Changing a nanobody against V-ATPase subunit E

The starting design is a nanobody set against archaeal V-ATPase subunit E, over a site made of a loop, nearby strands and a hydrophobic patch among helices. All the structures and changes in binding described here are computed, not measured.

Target sequence: MSLDEVKRKIIDLANEKACEIREEAAGHSSESERKYDDNIKKMLDSGRRRYIEGAKLQKERRMGVARVEARNRHLNAKQEIINEVIDEALSRILALSDEEYLGIMERLFAAANLPECECEVQISQADAKRITVEFLKSVEKQFSKDGKKVIFTLSKTQREDIRGGFVVKVGQIEMDCSLGTLIRMRRGELEREAAQILFGGQDAA

Starting nanobody: QVQLQESGGGLVQAGGSLRLSCAVSGITFSKFNMYWYRQAPGKQRELVAIITSRGRTLYADSAKGRFTISRDNTKNTVYLQMDNLKPEDTAVYYCNAGTVYYNYWGQGTQVTVSS

The predicted pose of the binder on its target:
């Protein structure tokens, strides 16, 4: 499975979750926006141009603040949903069969720009039974066929700060090849895809 | 498009010094780790030095104490200062720019160290 295939699978799983969230949220969001607009119209209808210059200015300021606050809440909610979708996709990848998961790991190792030297591989505790010395030797063999001189050692130090993938250590240099880092590097792309599914139909006026 | 252009190679006597440069365009240079590799004729390519986006360095055993890698993010350039050069340092030197999943190579510059 190539890096593009890993990205596609992440996107597909995220899109599935996004659709579920979109369907749940659509009714609630529409009603909330309608009530907000109605309140604004009532405020406008109560205004009197001749005598309430101060009230007109205060209303304009309150409308501006309310629009900024509503936009900020909307953006925060979108970010929370996107994070939820991405976390779900990661959880589903971690729950794959050992064979499927190792296939993804082979592609991550192949795609990673690893220095051609001795690399210490650090993994999570959850992956300790799947990513073995035997597996790393098979990856070394693939690199050797491609003319890349990389030698792996499996660290006895397990990482608590990653959920899937690996970290490569060379001296004091760490290269974070975890699935979390892949997602963060591609976050803009994933956000646009998820936003299109979650919110694309709601932009139809 | 991404371009890496090495320069500063040439012929030098043993014990001499050279400074290699690699000018980089088409990427956000400050986010990339920079690498120097070398390949002597008939030999496998080998890592010489790394400088990370945050400025941490690592040297191959053959380069420690003699070579210094540095970077200038305002000029989008990585350097390799090579001192006390030996005939076994003769090789084509390649600049490499990468993040974890992106990888770009220069075309190389020849360094020849005469005895």
């Amino acid at each position: 499975m190539s890096l593009d295939e890993v990205k596609r699978k992440i996107i597909d799983l995220a899109n599935e979750k996004a659709c579920e969230i979109r369907e749940e949220a659509a009714g609630h969001s529409s009603e909330s926006e309608r009530k907000y607009d109605d309140n604004i119209k009532k405020m406008l209808d109560s205004g009197r141009r001749r005598y309430i210059e101060g009230a007109k200015l205060q209303k304009e300021r309150r409308m501006g603040v309310a629009r900024v606050e509503a936009r900020n809440r909307h953006l925060n909610a979108k970010q929370e949903i996107i994070n939820e979708v991405i976390d779900e996709a990661l959880s589903r990848i971690l729950a794959l069969s050992d064979e499927e998961y190792l296939g993804i790991m082979e592609r991550l190792f192949a795609a990673a720009n690893l220095p051609e030297c001795e690399c210490e591989v650090q993994i999570s505790q959850a992956d300790a039974k799947r990513i073995t010395v035997e597996f790393l030797k098979s990856v070394e063999k693939q690199f050797s066929k491609d003319g890349k001189k990389v030698i792996f050692t499996l660290s006895k130090t397990q990482r608590e700060d990653i959920r899937g993938g690996f970290v490569v250590k060379v001296g004091q240099i760490e290269m974070d090849c975890s699935l979390g880092t892949l997602i963060r590097m591609r976050r803009g792309e994933l956000e646009r895809e998820a936003a299109q599914i979650l919110f694309g139909g709601q932009d139809a006026a | 498009q991404v371009q890496l252009q090495e320069s500063g190679g040439g012929l030098v006597q043993a014990g001499g010094s050279l400074r290699l440069s690699c000018a980089v365009s088409g990427i956000t240079f400050s986010k990339f780790n920079m690498y120097w590799y070398r390949q002597a004729p008939g030999k496998q390519r080998e890592l010489v030095a790394i400088i990370t986006s945050r400025g941490r360095t690592l040297y191959a055993d053959s380069a420690k104490g003699r070579f210094t890698i540095s970077r200038d993010n305002t000029k989008n350039t990585v350097y390799l200062q090579m001192d006390n050069l030996k005939p076994e340092d003769t090789a084509v030197y390649y600049c490499n720019a990468g993040t974890v999943y992106y990888n770009y190579w220069g075309q190389g510059t020849q360094v020849t160290v005469s005895s």

Numbering runs sequentially along each chain, without an antibody scheme. In the binder's CDR3, Asn96, Asn103 and the backbone of Val100 gather around target Asn113, while Tyr101 and Tyr102 reach the helices. In CDR2, Ile50, Thr52 and Leu58 cover target Ile173. From the framework, Tyr37 and Arg45 engage target Glu116, and Leu47 rests on target Cys117. Each trial alters the best design so far, called the parent.

Q: What does N96R do in CDR3?

A: It makes a far poorer predicted binder. Binder Asn96 hydrogen-bonds to target Asn113, whereas the arginine variant has no reliable pose. A long, charged side chain may not fit against this loop.

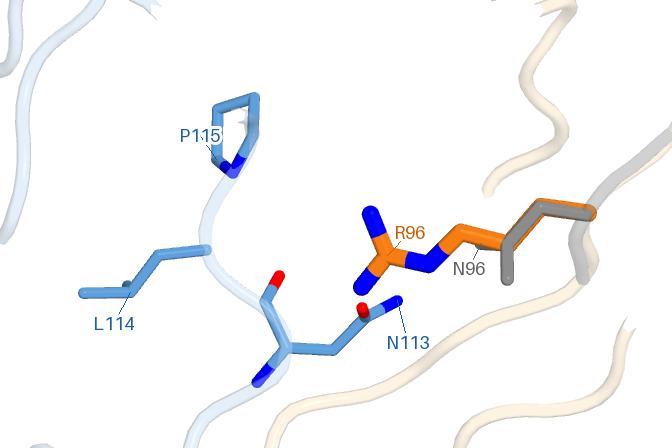
N96R overlaid on the parent's pose near target Asn113, Leu114 and Pro115, with the old side chain gray, the new one orange and the target's residues blue. In every panel, a dashed line is a polar contact in that particular model; some don't hold up in repeat predictions, and the text doesn't count them.

Q: How does Y35R+T99D fare?

A: The pair is a much poorer predicted binder. Tyr35 in CDR1 grazes target Asn113, Pro115 and Met175, and Thr99 in CDR3 grazes Asn113 and Met185. The variant cannot be placed with confidence. Charges may be unwelcome among these uncharged neighbors, though either change could be responsible.

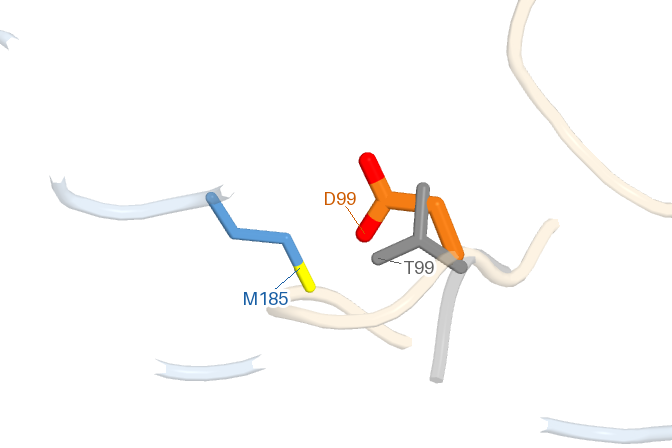
T99D overlaid on the parent's pose beside target Met185.

Q: What about T99N+N103I, both in CDR3?

A: This too is a far poorer predicted binder, with no dependable pose. Position 99 stays neutral, but Asn103, which lies against target Asn113, becomes branched and nonpolar. Losing that polar partner could matter, as could losing the threonine.

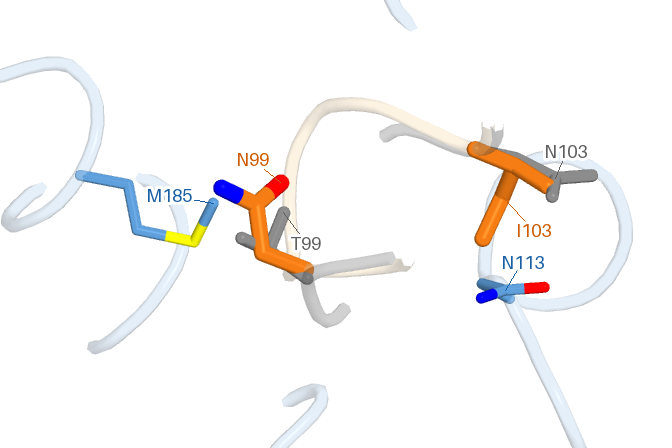
N103I and T99N overlaid on the parent's pose near target Asn113 and Met185.

Q: What happens with N96D?

A: The result is a far poorer predicted binder, and its pose is uncertain. Aspartate keeps the shape of the asparagine that bonds to target Asn113, but adds a charge and cannot donate a side-chain hydrogen bond. Taken with N96R, this suggests that position 96 tolerates neither sign of charge.

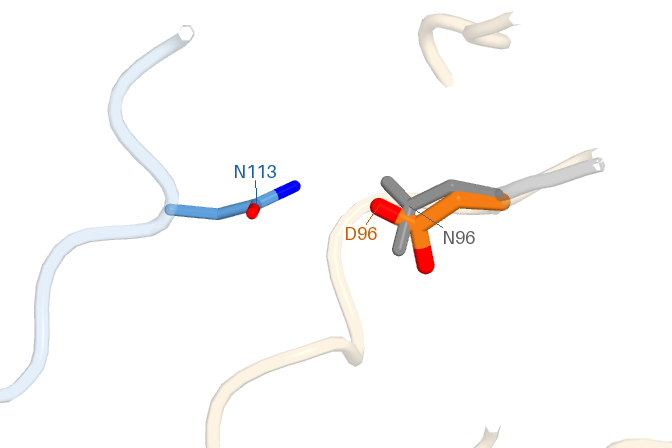
N96D overlaid on the parent's pose next to target Asn113.

Q: Where does Y101F+N103S lead?

A: It gives a better predicted binder and becomes the parent. Binder Tyr101 sits among target Leu3, Leu108, Leu182 and Met185 and hydrogen-bonds to the Cys177 backbone. Phe101 gives up that bond but packs against Ala111, Ala112 and Cys177, plausibly suiting so nonpolar a pocket. Ser103 keeps the contact with target Asn113 and adds a hydrogen bond to it. Either change may contribute.

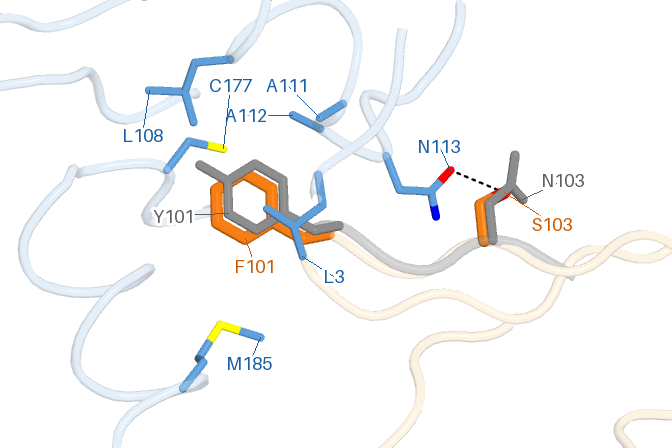
Y101F and N103S with target Leu3, Leu108, Ala111, Ala112, Asn113, Cys177 and Met185.

Q: How does L58W+G98N turn out?

A: It is a much poorer predicted binder, without a trustworthy pose. Leu58 in CDR2 rests on target Val170 and Ile173, and Gly98 in CDR3 skims Asn113. Tryptophan may be too bulky, or the loop may need glycine's small size and flexibility.

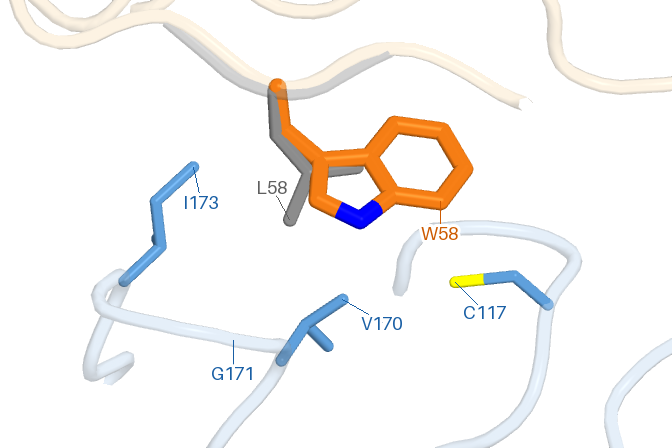
L58W overlaid on the parent's pose near target Cys117, Val170, Gly171 and Ile173.

Q: What is the effect of Y102N?

A: The variant is a better predicted binder, and the change is kept. At the start, binder Tyr102 contacts target Met185 and hydrogen-bonds to Arg186, but in the current parent it only brushes Asn113 and Arg186. Asn102 does the same, so the contacts do not explain the gain.

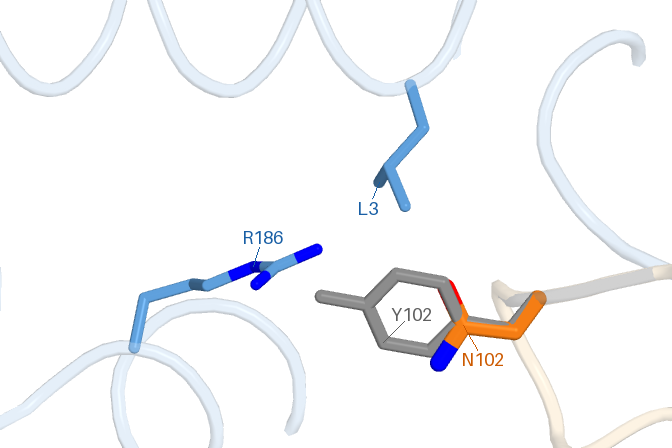
Y102N with target Leu3 and Arg186.

Q: What comes of V100I+F101Y?

A: A poorer predicted binder results, so the parent stays. Ile100 keeps valine's backbone hydrogen bond with target Asn113 and its contact with Cys177, but loses Asp176. Tyr101 loses Phe101's contacts with target Leu3 and Cys177, while binder Tyr35 gains one with Met175. The hydroxyl may be awkward in the pocket, though the larger residue at 100 could also be the cause.

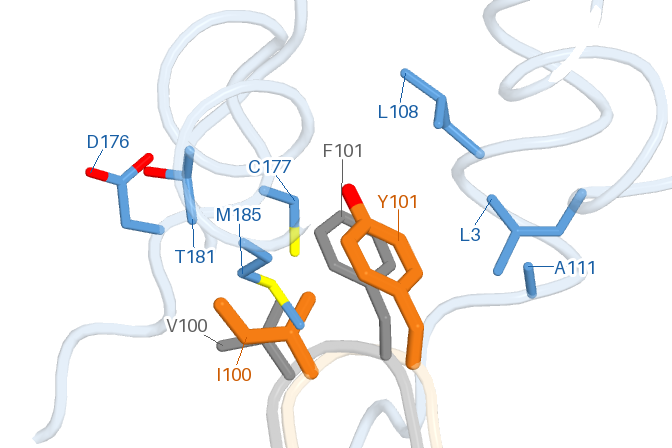
F101Y and V100I with target Leu3, Leu108, Ala111, Asp176, Cys177, Thr181 and Met185.

Q: What does I50L+T52S do in CDR2?

A: It is about as good a predicted binder as the parent, which stays. Leu50 covers target Pro115 and Ile173 as isoleucine does, and Ser52 still meets Ile173, although binder Leu58 loses touch with that residue. This surface seems to accept modest differences in shape.

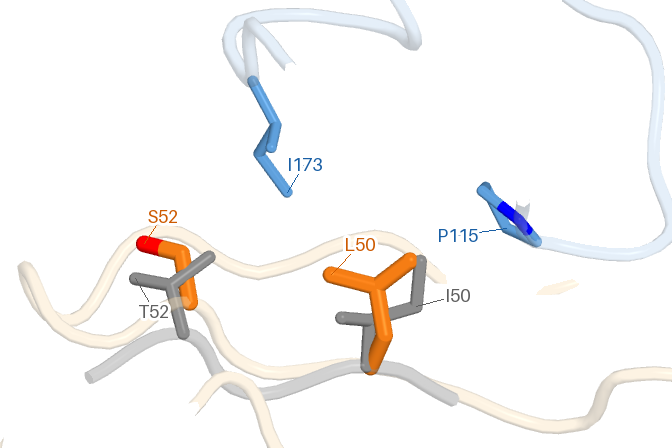
I50L and T52S with target Pro115 and Ile173.

Q: How does L58I+N96I perform?

A: The combination is a far poorer predicted binder, and no pose is convincing. It replaces the leucine on target Val170 and Ile173 and removes a hydrogen bond to Asn113. Isoleucine branches close to the backbone, which might fit badly at either site.

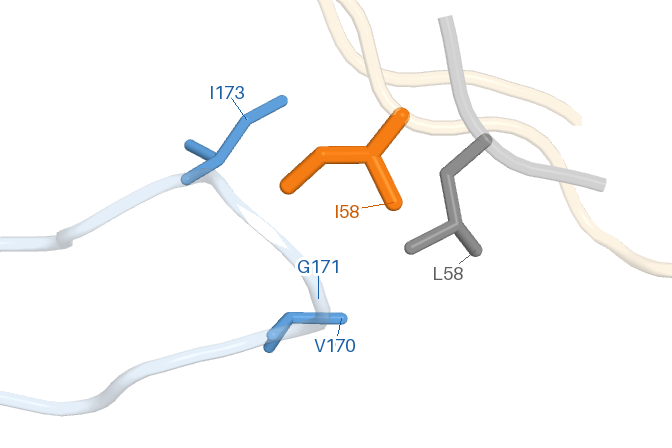
L58I with target Val170, Gly171 and Ile173.

Q: And L58Y+N96L, at the same positions?

A: This is a better predicted binder and takes over as parent. Tyr58 keeps target Val170 and trades Ile173 for Cys117. Leu96 only grazes target Asn113, and binder Ser103 also loses its hydrogen bond there, but Thr99 gains one involving backbone. The Asn96 bond is therefore dispensable in this setting. A neutral residue shaped like asparagine may be enough, though the gain cannot be assigned to either change.

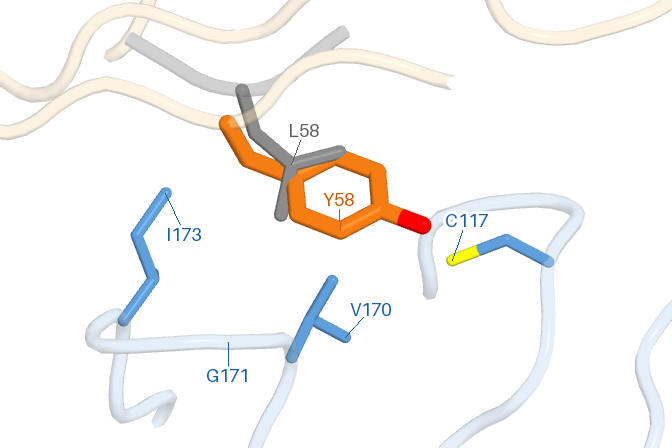
L58Y with target Cys117, Val170, Gly171 and Ile173.

Q: What follows from Y58F?

A: It is neither a better nor a poorer predicted binder, and Tyr58 is retained. The phenylalanine stays on target Val170 and touches Gly171 in place of Cys117. The tyrosine's hydroxyl appears to add little.

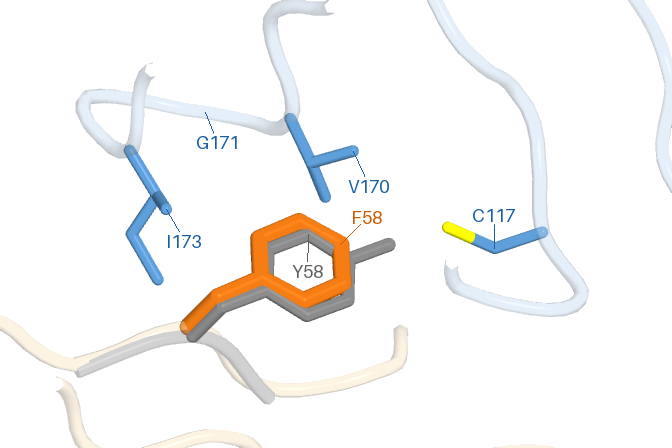
Y58F with target Cys117, Val170, Gly171 and Ile173.

Q: What about I50S+T99N?

A: These yield a far poorer predicted binder that cannot be positioned reliably. Serine removes binder Ile50's hydrophobic cover over target Pro115 and Ile173, and asparagine may disturb the stretch of CDR3 where Thr99 bonds to Asn113. Every variant replacing Thr99 so far fares badly, but each carries another change.

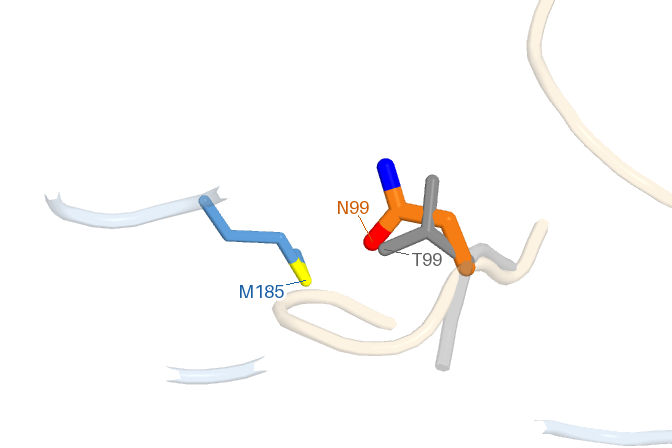
T99N overlaid on the parent's pose beside target Met185.

Q: What does R56V bring to CDR2?

A: It is a comparable predicted binder and is not carried forward. Arg56 hardly reaches target Gln172 and Ile173, while valine packs against both, and binder Tyr58 shifts from Cys117 to Gly171. Closer contact here brings no evident benefit.

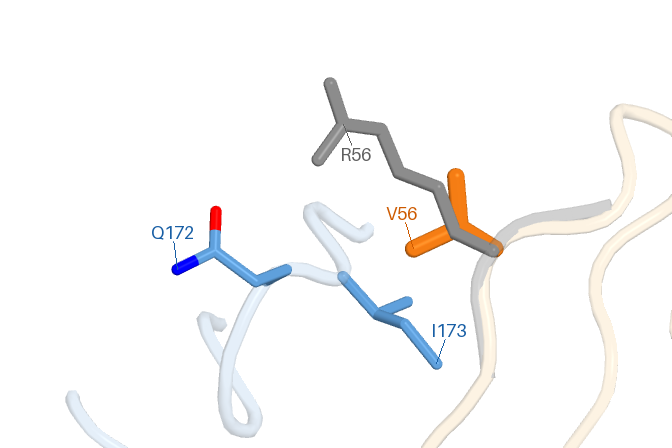
R56V with target Gln172 and Ile173.

Q: How does R56M+F101W compare?

A: As a predicted binder it is roughly level with the parent, which stands. Met56 lies against target Gln172, and binder Tyr58 picks up Gly171. Trp101 keeps the phenylalanine's pocket contacts except target Leu3, so the pocket seems to have room for a larger ring.

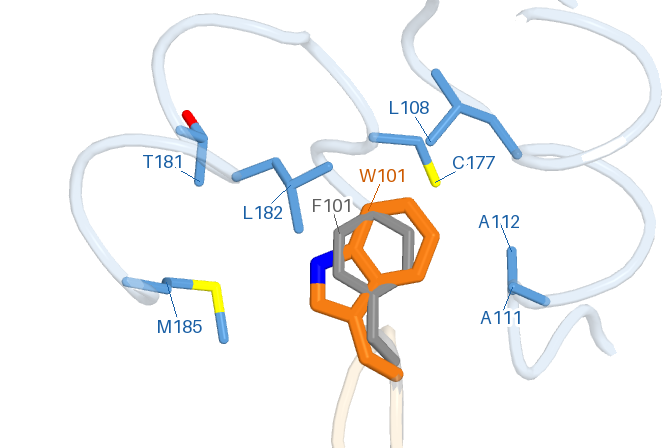
F101W with target Leu108, Ala111, Ala112, Cys177, Thr181, Leu182 and Met185.

Q: What happens with L96Y+F101P?

A: It is a far poorer predicted binder, lacking a credible pose, and is set aside. Proline removes the aromatic ring from the target's pocket and constrains the CDR3 backbone, while tyrosine may crowd target Asn113, which Leu96 only skims. Either could account for the loss.

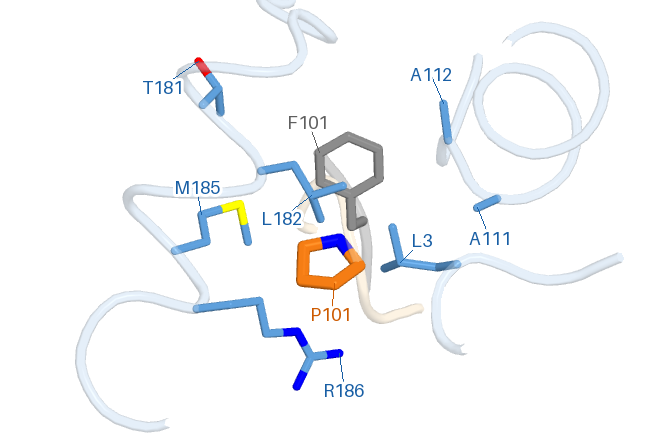
F101P overlaid on the parent's pose near target Leu3, Ala111, Ala112, Leu182, Met185 and Arg186.

The best design overall carries L58Y+N96L+Y101F+Y102N+N103S. It is a far better predicted binder than the start, and its modelled interface is confident.

Final nanobody: QVQLQESGGGLVQAGGSLRLSCAVSGITFSKFNMYWYRQAPGKQRELVAIITSRGRTYYADSAKGRFTISRDNTKNTVYLQMDNLKPEDTAVYYCLAGTVFNSYWGQGTQVTVSS

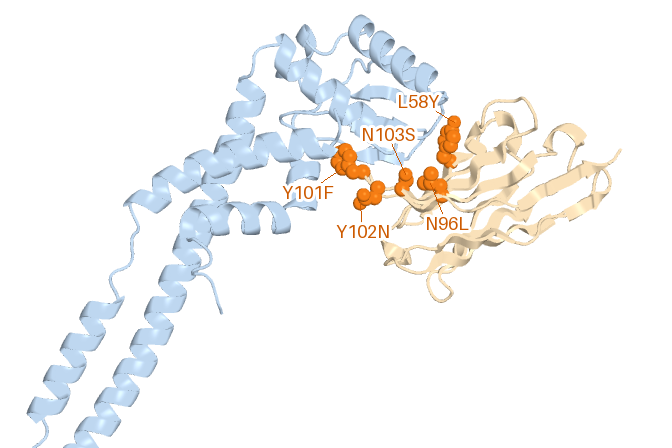
The whole final complex, with the target pale blue, the binder pale orange and the side chains that differ from the start as orange spheres.

For this target, the predictions favor a hydrophobic aromatic residue at binder position 101, filling the pocket around target Leu108, Ala111, Ala112, Cys177, Leu182 and Met185. Phenylalanine serves, and tryptophan appears tolerated. Beside it, binder Thr99 and Val100 hold target Asn113 through hydrogen bonds involving backbone, with neutral Leu96 and small Ser103 close by. Asparagine is preferred to tyrosine at 102.

In CDR2, the favored design has an aliphatic residue at 50 over target Pro115 and Ile173, a small one at 52, and tyrosine or phenylalanine at 58 on target Val170. Position 56 is permissive. Binder Tyr37 hydrogen-bonds to the backbone of target Glu116, Arg45 forms a salt bridge with its side chain, and Leu47 covers target Cys117, though no trial tests these framework residues.

The clearest thing to avoid is charge at binder position 96. Replacing Gly98 or Thr99, or putting serine at 50 or proline at 101, also looks risky, although that evidence comes only from paired changes.